An antibody Fv against a Methylobacterium BON domain-containing protein

The binder covers a face of the target made mainly of β-strands, together with the neighbouring loops and the edge of a helix. The target is a BON domain-containing protein from an unclassified Methylobacterium, possibly a single domain of it. Nothing here is measured: every structure and binding outcome is a computed prediction.

Target sequence: MPDTLGSRMDALSERRPSAYRVLLLAKTGAVIGMVRISVQDDDEAIERAKAMVDGHAVELWDGLRFIELFRPVD

Starting binder: VH: QVQLQQSGAELMKPGASVKISCKSTGYSFKYVGMEWIKQRPGHGLEWIGEINPYFGVINYNEKFKGKATFTADTSSNTAYMQLSSLTFEDSAVYYCARPGLLGGSFALAYWGQGTSVTVSS VL: DIVMTQSPSSLSASLGGRVTITCKASQDIGRYLGWYQHRPGKGPRLLIHYASSLQPGIPSRFSGGGSGRDYSFNISNLEPEDIATYYCLQDLSPYTFGGGTKLEIK

Predicted complex (target, then binder):
């Protein structure tokens, strides 16, 4: 019965603990910082990560999954 | 070279508060931030939480909300953890640590020497 | 929280011998797991990151492996300085430690 697997996948997509991480990048692309953010889903995480861009690019990840690179506007 | 130097051992009474410092050298503290870890004898290691001064973000392990408070002074490269309303269960060695950032790994490559807090009547 | 189950809780082995320590995660952690050595009176020391990548300066007699939920750590040619407690730590989110393995020699 795939019910149990499907239920876990649904729960993870809707109720996952904060696995969202934002990596701070130097202009060289090197990671120079990181922080976890506590948000409910990808849309909220993306909105939060965009707001965190301030002179440095950031990468948004959810656990093992790369979501997006956000670059500062010149 | 990266070094994390913690403040010295503390002997405390129940109900008091204590503030532990962690001074960073060899890197820019504000971008990387700081992790805090508790080791109680017989109970292994527990993550207390983290602070990142650049993003202005503080994350607490739910178990330690209301117990631990993080602050930072980026001008002195020093992170602080305050423990409030001390009980005997707060007797532990407390560590600061930071990730190494190699290969996108968050493994804790750098650790302070530990600060022993003893709570006794 | 991601629960890390570490086995065994203690080990006794002979000098020059080999030991294996395992950690099982409650979910797939994608090799975001490190192995740490902890001697009393000192801060923990990172030996291996990303399941199998040896930290600079760590002897090659330390090794790690595994993927998904199941991870292992090996020490070969045991030396007296290897007396310590060893921990796995998943660093995917949030940090959670295995219960530790106290290694004694003899």
């Amino acid at each position: 019965m795939p019910d149990t697997l499907g239920s876990r996948m649904d729960a993870l997509s809707e109720r996952r603990p904060s696995a969202y991480r934002v990596l701070l990048l130097a202009k060289t692309g090197a990671v120079i910082g990181m922080v976890r953010i506590s948000v409910q889903d990808d849309d909220e995480a993306i909105e939060r990560a965009k707001a965190m861009v301030d002179g440095h690019a950031v990468e948004l990840w959810d656990g093992l999954r790369f979501i997006e690179l956000f670059r500062p506007v010149d | 070279q990266v070094q994390l130097q913690q403040s010295g051992a503390e002997l405390m009474k129940p109900g008091a508060s204590v503030k532990i410092s962690c001074k960073s050298t060899g890197y820019s503290f504000k971008y990387v931030g700081m992790e805090w870890i508790k080791q109680r004898p017989g109970h292994g290691l527990e993550w207390i939480g983290e602070i990142n001064p650049y993003f202005g973000v503080i994350n607490y392990n739910e178990k330690f909300k209301g117990k631990a408070t993080f602050t930072a002074d980026t001008s002195s490269n020093t992170a602080y953890m305050q423990l409030s309303s001390l009980t005997f269960e707060d007797s532990a060695v407390y560590y600061c640590a930071r990730p190494g950032l190699l290969g996108g790994s968050f493994a804790l490559a750098y650790w302070g020497q530990g600060t022993s807090v003893t709570v006794s009547s | 929280d991601i629960v890390m189950t570490q086995s065994p809780s203690s080990l006794s082995a002979s000098l020059g011998g080999r030991v294996t320590i395992t950690c099982k995660a409650s979910q797939d952690i994608g090799r975001y797991l490190g192995w740490y050595q902890h001697r009393p009176g000192k801060g923990p020391r990172l030996l291996i990151h990303y399941a199998s990548s040896l930290q600079p300066g760590i002897p090659s007699r330390f090794s790690g492996g595994g993927s998904g939920r199941d991870y292992s750590f090996n020490i070969s040619n045991l030396e007296p300085e290897d007396i310590a407690t060893y921990y796995c730590l998943q660093d995917l989110s949030p940090y959670t430690f295995g219960g530790g393995t106290k290694l004694e020699i003899k």

Numbering runs sequentially along each chain, and residues without a heavy-chain or light-chain label belong to the target. At the start, heavy-chain CDR-H2 lies over Val22, Leu24, Val35 and Met52, and CDR-H3 over Arg21, Leu23, Val31, Ile32 and Met34. Heavy-chain Glu50 pairs with Arg36, while the light chain reaches Arg36, Gly63 and Leu64. Each step is compared with the parent sequence, the best design so far.

Step 1. Heavy-chain Ser105Thr + light-chain Leu92Asp + Ser93Ala in the binder is predicted to weaken binding. Light-chain Asp92 forms a salt bridge with Arg16 but gives up leucine's packing on Gly63 and Leu64, and heavy-chain Asn59 loses its hydrogen bond to the Arg36 backbone. The other substituted positions only graze the target. The ion pair may not repay these losses, and the parent sequence stands.

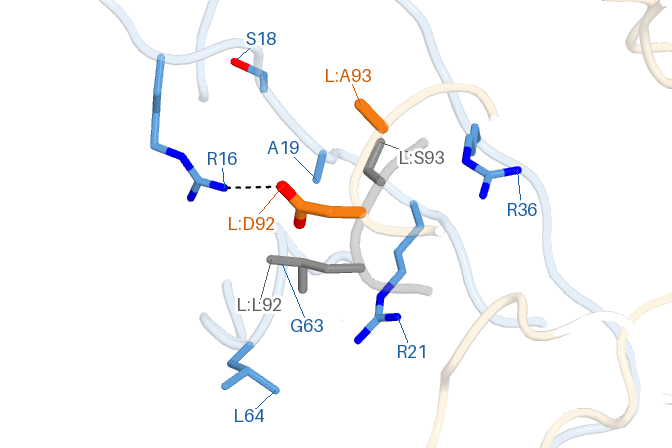
Light-chain Leu92Asp + Ser93Ala near Arg16, Arg36 and Leu64, with old side chains gray, new ones orange and target residues blue. The close-ups each come from a single predicted structure, whose polar contacts are dashed; the text follows the consensus of the predictions, so the two can differ.

Step 2. Heavy-chain Tyr54Leu + Leu101Tyr + light-chain Tyr32Met is expected to impair binding. Heavy-chain Tyr101 adds packing on Gly33 and a hydrogen bond to the Met34 backbone. However, heavy-chain Leu54 cannot bond to the Asp54 backbone as tyrosine does and scarcely reaches Leu24, while light-chain Met32 loosens contact with Leu64. The losses appear to dominate, and the set is dropped.

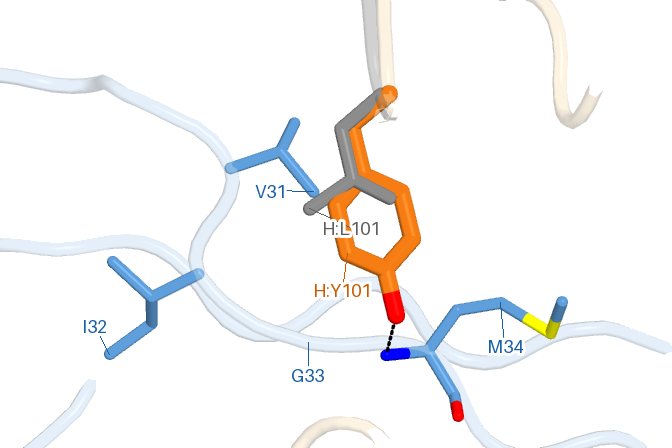
Heavy-chain Leu101Tyr beside Val31, Ile32, Gly33 and Met34.

Step 3. Heavy-chain Tyr54Arg + light-chain Gly30Tyr, applied to this binder, yields predicted binding about equal to the parent's. Heavy-chain Arg54 still packs on Leu24 and bonds to the backbone of Met52 in place of Asp54; light-chain Tyr30 meets Pro17. The pose shifts, breaking the salt bridge between heavy-chain Glu50 and Arg36. Gains and losses seem to cancel, and the parent is kept.

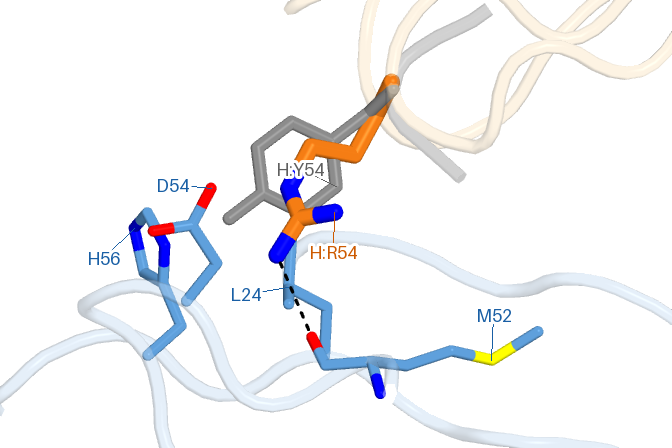
Heavy-chain Tyr54Arg among Leu24, Met52, Asp54 and His56.

Step 4. Heavy-chain Asn52Gly + light-chain Leu92Trp is expected to weaken binding. Glycine has no side chain to replace asparagine's hydrogen bond to the Met34 backbone or its packing on Val35. Light-chain Trp92 trades Leu64 for Ala19 and bonds through its backbone to Arg21. The emptied heavy-chain site is a plausible cause, though not an isolated one. Neither substitution is retained.

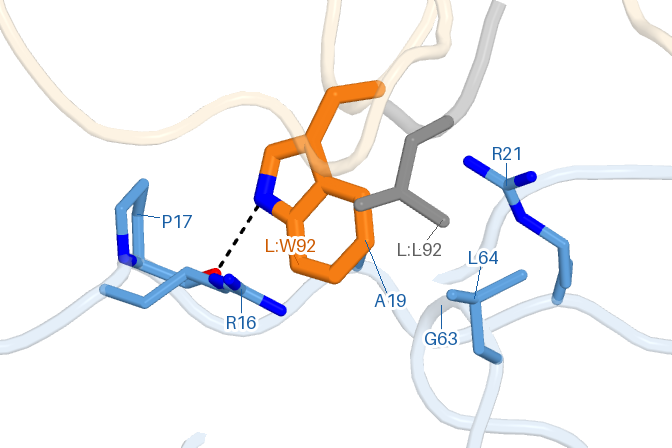
Light-chain Leu92Trp near Ala19, Arg21, Gly63 and Leu64.

Step 5. Heavy-chain Gly103Arg + light-chain Tyr95Asp is predicted to improve binding. Where glycine makes no lasting contact, heavy-chain Arg103 packs on Leu23, Val31 and Trp61, bonds to the Gly29 backbone and pairs with Glu59. Light-chain Asp95 replaces packing on Arg36 with a salt bridge. The pose shifts, moving light-chain Leu92 toward Pro17 and Ala19. Either charge match could contribute, and both enter the parent sequence.

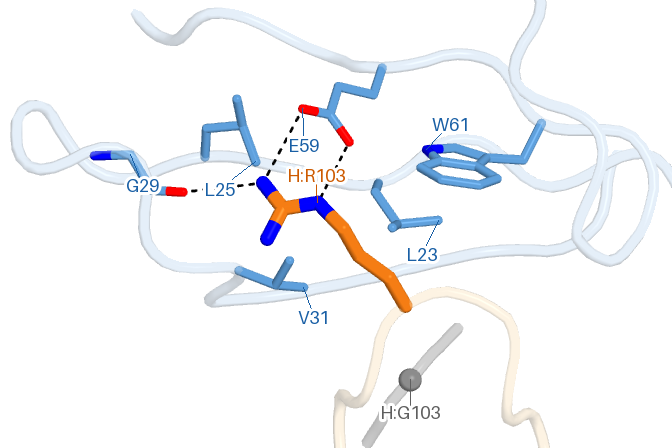
Heavy-chain Gly103Arg near Leu23, Gly29, Val31, Glu59 and Trp61, with the old binder laid onto the new pose.

Step 6. Heavy-chain Leu108Ile + light-chain Leu92Phe + Ser93Met yields a tighter binder in the model. The broad ring of light-chain Phe92 extends leucine's contact with Pro17 and Ala19 to Arg16 and Ser18. Light-chain Met93 lies against Arg36, which serine only brushes. Heavy-chain position 108 stays off the target. Fuller packing in CDR-L3 is a likely explanation, and all three are carried forward.

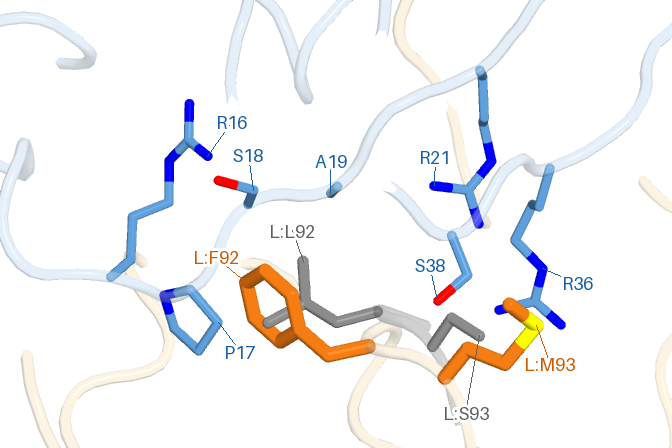
Light-chain Leu92Phe + Ser93Met beside Arg16, Pro17, Ser18, Ala19 and Arg36.

Step 7. Heavy-chain Val32Tyr + Asn52Val + Leu101Val is predicted to weaken binding. Heavy-chain Tyr32 gains packing on Ile32 and Gly33 and a bond to the Ile32 backbone. The shorter heavy-chain Val101 keeps only Val31, and heavy-chain Val52 touches Val35 but cannot bond to Met34. As in step 4, losing that asparagine may matter. The parent stands.

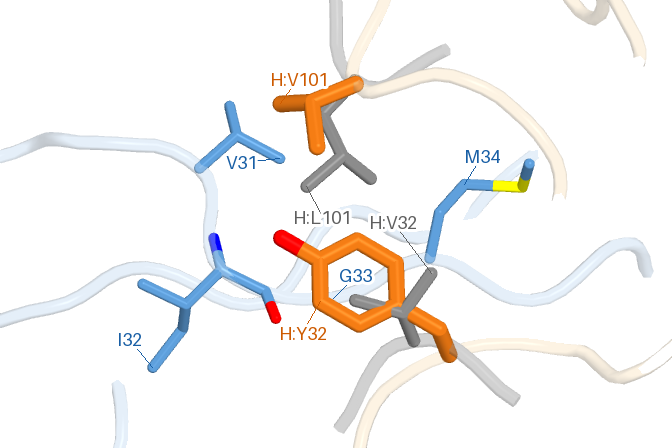
Heavy-chain Val32Tyr + Leu101Val along Val31, Ile32, Gly33 and Met34.

Step 8. Heavy-chain Phe55Tyr + light-chain Tyr32Phe + Phe92Leu is expected to impair binding. Heavy-chain Tyr55 keeps Val35 and Met52 but loses Val22, Leu24 and Val58, suggesting that a hydroxyl suits this hydrophobic patch poorly. Light-chain Phe32 loses its packing and hydrogen bond at Leu64, and light-chain Leu92 withdraws from Arg16 and Ser18. Any of these may contribute, and none is kept.

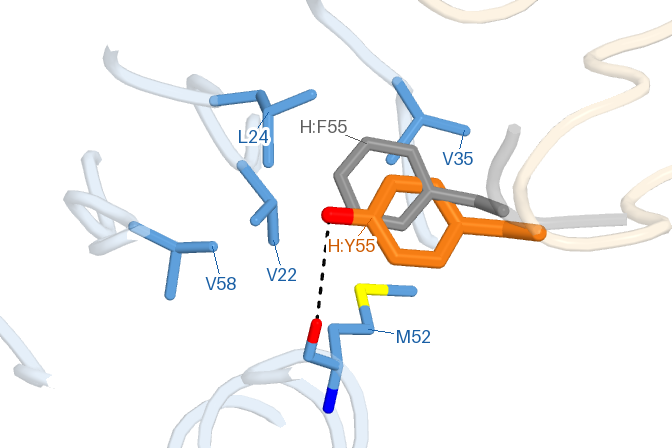
Heavy-chain Phe55Tyr against Val22, Leu24, Val35, Met52 and Val58.

Step 9. Heavy-chain Tyr31Phe + Leu101Glu yields a looser predicted complex. Heavy-chain Phe31 preserves packing on Leu24 and Ile32, so suspicion falls on heavy-chain Glu101, whose carboxylate leaves the nonpolar stretch from Val31 to Gly33. Heavy-chain Leu102 partly fills in, but heavy-chain Arg103 loses Gly29 and Trp61. The pair is discarded.

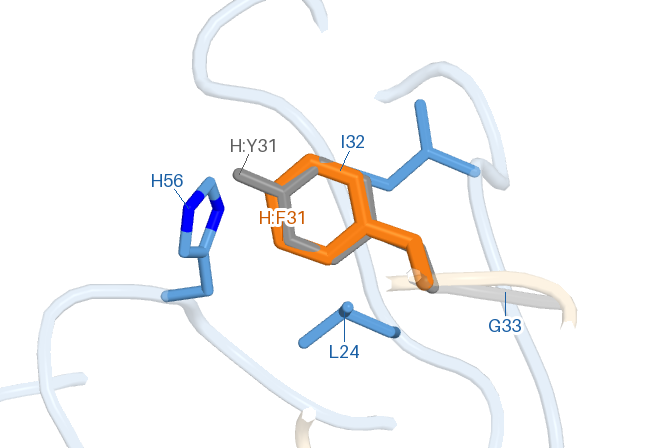
Heavy-chain Tyr31Phe near Leu24, Ile32, Gly33 and His56.

Step 10. Heavy-chain Val32Asp + Phe106Val is predicted to weaken binding greatly. The ring of heavy-chain Phe106 rests on Arg21, whereas valine makes no stable contact. Heavy-chain Asp32, like the valine before it, only skims Ile32, Gly33 and Met34, but places a charge beside them. The light chain also loses packing on Arg16. Either substitution could be costly, and the parent is unchanged.

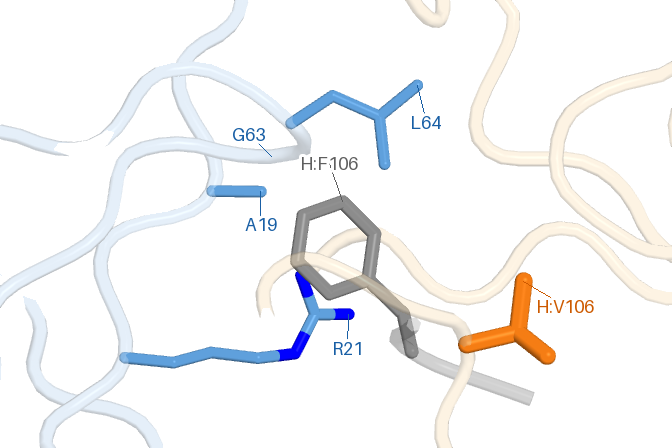
Heavy-chain Phe106Val near Ala19, Arg21, Gly63 and Leu64.

Step 11. Heavy-chain Gly104Leu + light-chain Tyr50Val makes little difference to predicted binding. Heavy-chain Leu104 packs on Trp61 and Leu64, which glycine hardly reaches, while the smaller light-chain Val50 surrenders most of tyrosine's contact with Leu64. One hydrophobic contact seems to stand in for another, and the parent is retained.

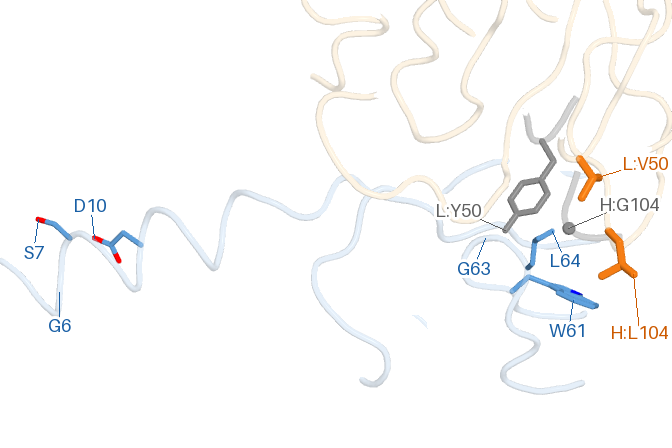
Heavy-chain Gly104Leu + light-chain Tyr50Val around Trp61, Gly63 and Leu64.

Step 12. Heavy-chain Leu102Asp + Gly104Gln + light-chain Tyr32Leu yields a binder computed to be tighter. Heavy-chain position 102, previously without steady contact, now bonds through its backbone to Arg21, as does heavy-chain Arg103. Heavy-chain Gln104 touches the target only lightly, and light-chain Leu32 gives up tyrosine's packing and its bond to Leu64. A better-seated CDR-H3 may outweigh that loss, though no single substitution can be credited. This becomes the parent sequence.

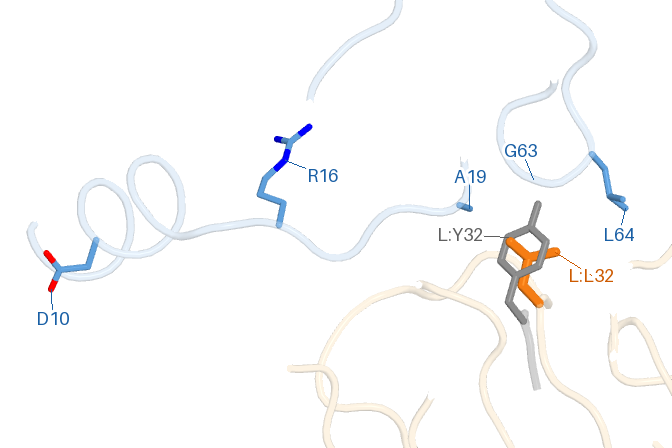
Light-chain Tyr32Leu near Arg16, Ala19, Gly63 and Leu64.

Step 13. Heavy-chain Phe55Val + Asn59Glu + light-chain Met93Leu is expected to weaken binding. Heavy-chain Val55 is too short to reach Val22, Leu24 and Val58, and heavy-chain Glu59 lacks asparagine's bond to the Arg36 backbone. Light-chain Leu93 keeps methionine's main-chain bond to Ser18 and its packing on Arg36 and Ile37, but loses Ser38. Each change thins the interface, and all are dropped.

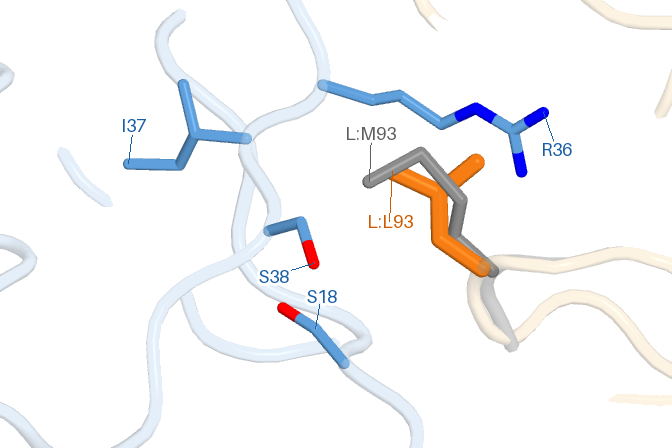
Light-chain Met93Leu beside Ser18, Arg36, Ile37 and Ser38.

Step 14. Heavy-chain Tyr31His + Phe55Leu is predicted to impair binding. Heavy-chain His31 retains Leu24 and Ile32 and adds a main-chain bond with Met34. Heavy-chain Leu55, however, holds only Met52 of the patch that phenylalanine covers. Together with steps 8 and 13, this suggests that the site prefers a flat, wholly nonpolar ring. The parent stands.

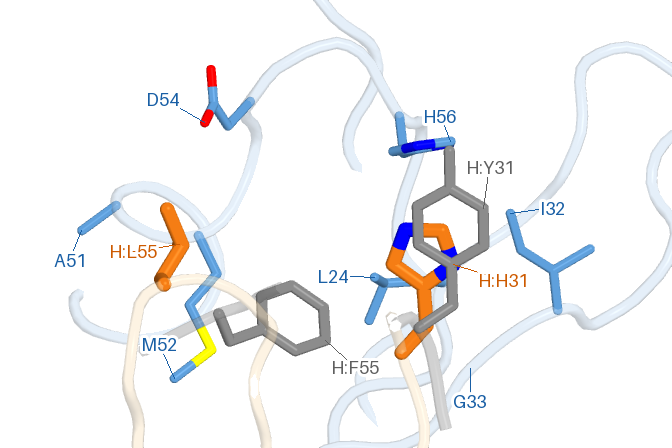
Heavy-chain Tyr31His + Phe55Leu near Leu24, Ile32, Met52 and His56.

Step 15. Heavy-chain Tyr54Glu + light-chain Leu32Met yields a far looser binder in the model. Glutamate loses tyrosine's packing on Leu24 and His56 and its bond to the Asp54 backbone, and neighbouring heavy-chain Phe55 slips off Val22 and Val58. Light-chain Met32 gains packing on Leu64. Repulsion by Asp54 may explain why glutamate fares so differently from the arginine of step 3. Neither substitution is kept.

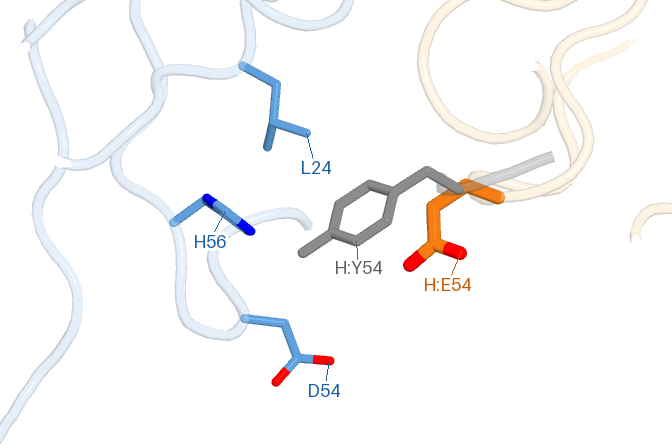
Heavy-chain Tyr54Glu near Leu24, Asp54 and His56.

Step 16. Heavy-chain Arg103Glu + light-chain Met93Ser is predicted to leave binding about as it is. Heavy-chain Glu103 loses every steady contact of the arginine, including the salt bridge to Glu59, and light-chain Ser93 merely brushes Arg36. Heavy-chain Trp47 and Glu50 gain contacts around Val35 and Arg36, but the contacts do not fully explain the even outcome. Neither original side chain seems indispensable, although the parent keeps both.

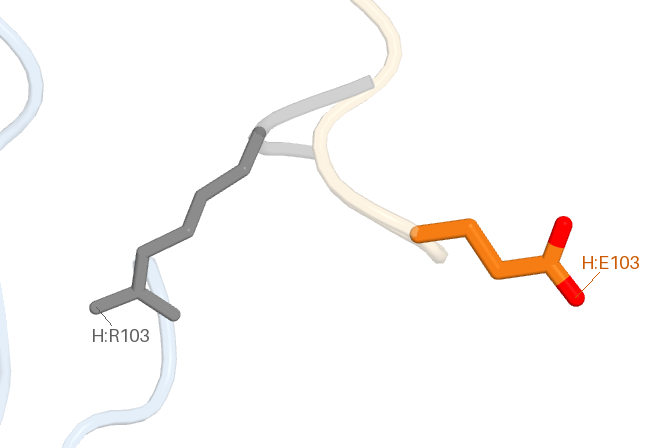
Heavy-chain Arg103Glu, with the old binder laid onto the new pose and no target residue close enough to be drawn.

Step 17. Heavy-chain Arg103Lys + Ile108Leu is expected to impair binding. Lysine keeps the Glu59 salt bridge and the packing on Val31 and Trp61, adds Leu23, and loses the bond to Gly29. Heavy-chain position 108 remains out of contact, and packing on His56 and Ile37 lapses elsewhere. Since step 16 tolerates losing far more at heavy-chain position 103, the contacts offer no clear explanation. The pair is dropped.

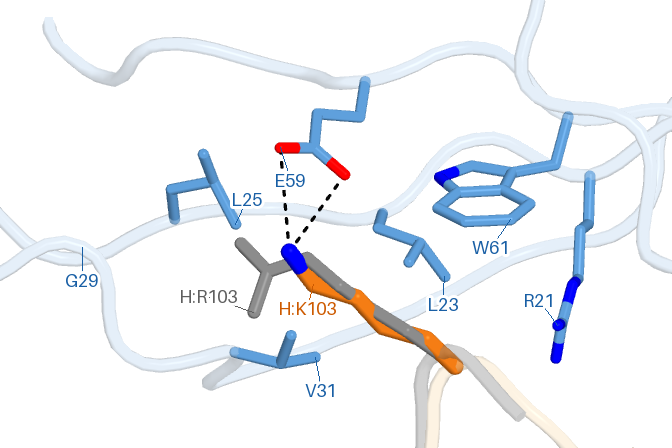
Heavy-chain Arg103Lys among Leu23, Gly29, Val31, Glu59 and Trp61.

Step 18. Heavy-chain Glu50Trp + Gln104Tyr + light-chain Leu32Ile yields much looser predicted binding. Heavy-chain Trp50 replaces the salt bridge to Arg36 with packing on Val35 and Arg36, while heavy-chain Phe55 loses Val22 and Val58. Heavy-chain Tyr104 gains packing on Trp61 and Leu64, and light-chain Ile32 remains peripheral. Since step 3 tolerates losing that salt bridge, the indole's bulk may also disturb CDR-H2. The parent stands.

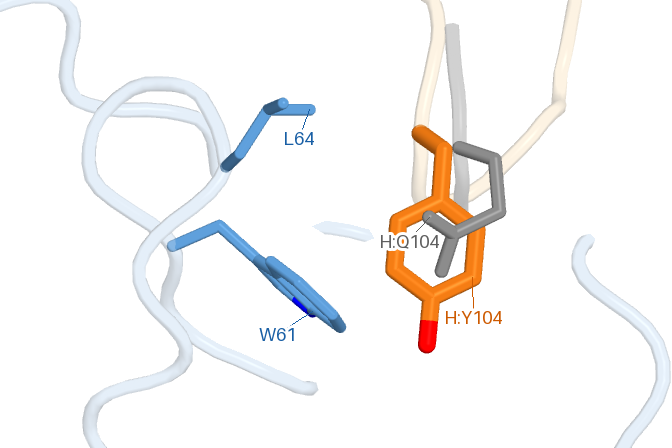
Heavy-chain Gln104Tyr beside Trp61 and Leu64.

The best design is that of step 12, which also carries the substitutions of steps 5 and 6. Its interface is modelled with confidence, and its predicted binding is far better than that of the starting binder.

Final binder: VH: QVQLQQSGAELMKPGASVKISCKSTGYSFKYVGMEWIKQRPGHGLEWIGEINPYFGVINYNEKFKGKATFTADTSSNTAYMQLSSLTFEDSAVYYCARPGLDRQSFAIAYWGQGTSVTVSS VL: DIVMTQSPSSLSASLGGRVTITCKASQDIGRLLGWYQHRPGKGPRLLIHYASSLQPGIPSRFSGGGSGRDYSFNISNLEPEDIATYYCLQDFMPDTFGGGTKLEIK

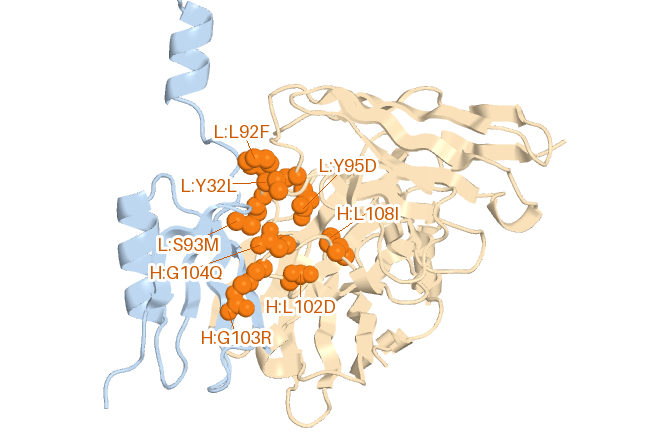
The whole final complex, with the target pale blue, the binder pale orange and the side chains that differ from the start as orange spheres.

The predictions favor a binder that covers the hydrophobic strands and meets Arg36 with acidic side chains, here heavy-chain Glu35, heavy-chain Glu50 and light-chain Asp95. In CDR-H2 they favor heavy-chain Phe55 on Val22, Leu24, Val35, Met52 and Val58, with heavy-chain Asn52, Tyr54 and Asn59 bonding to the target's backbone. In CDR-H3 they favor heavy-chain Leu101 by Gly33, a ring at heavy-chain 106 against Arg21, and main-chain bonds to that same arginine. Light-chain Phe92 suits the loop from Pro17 to Ala19. Heavy-chain Arg103 and light-chain Met93 fit well but appear replaceable.

The predictions disfavor acidic residues at heavy-chain 32, 54 and 101, smaller or hydroxylated side chains at heavy-chain 55, valine at heavy-chain 106 and tryptophan at heavy-chain 50. Because every step combines substitutions, these preferences are inferences, firmest where a pattern recurs, as at heavy-chain 55.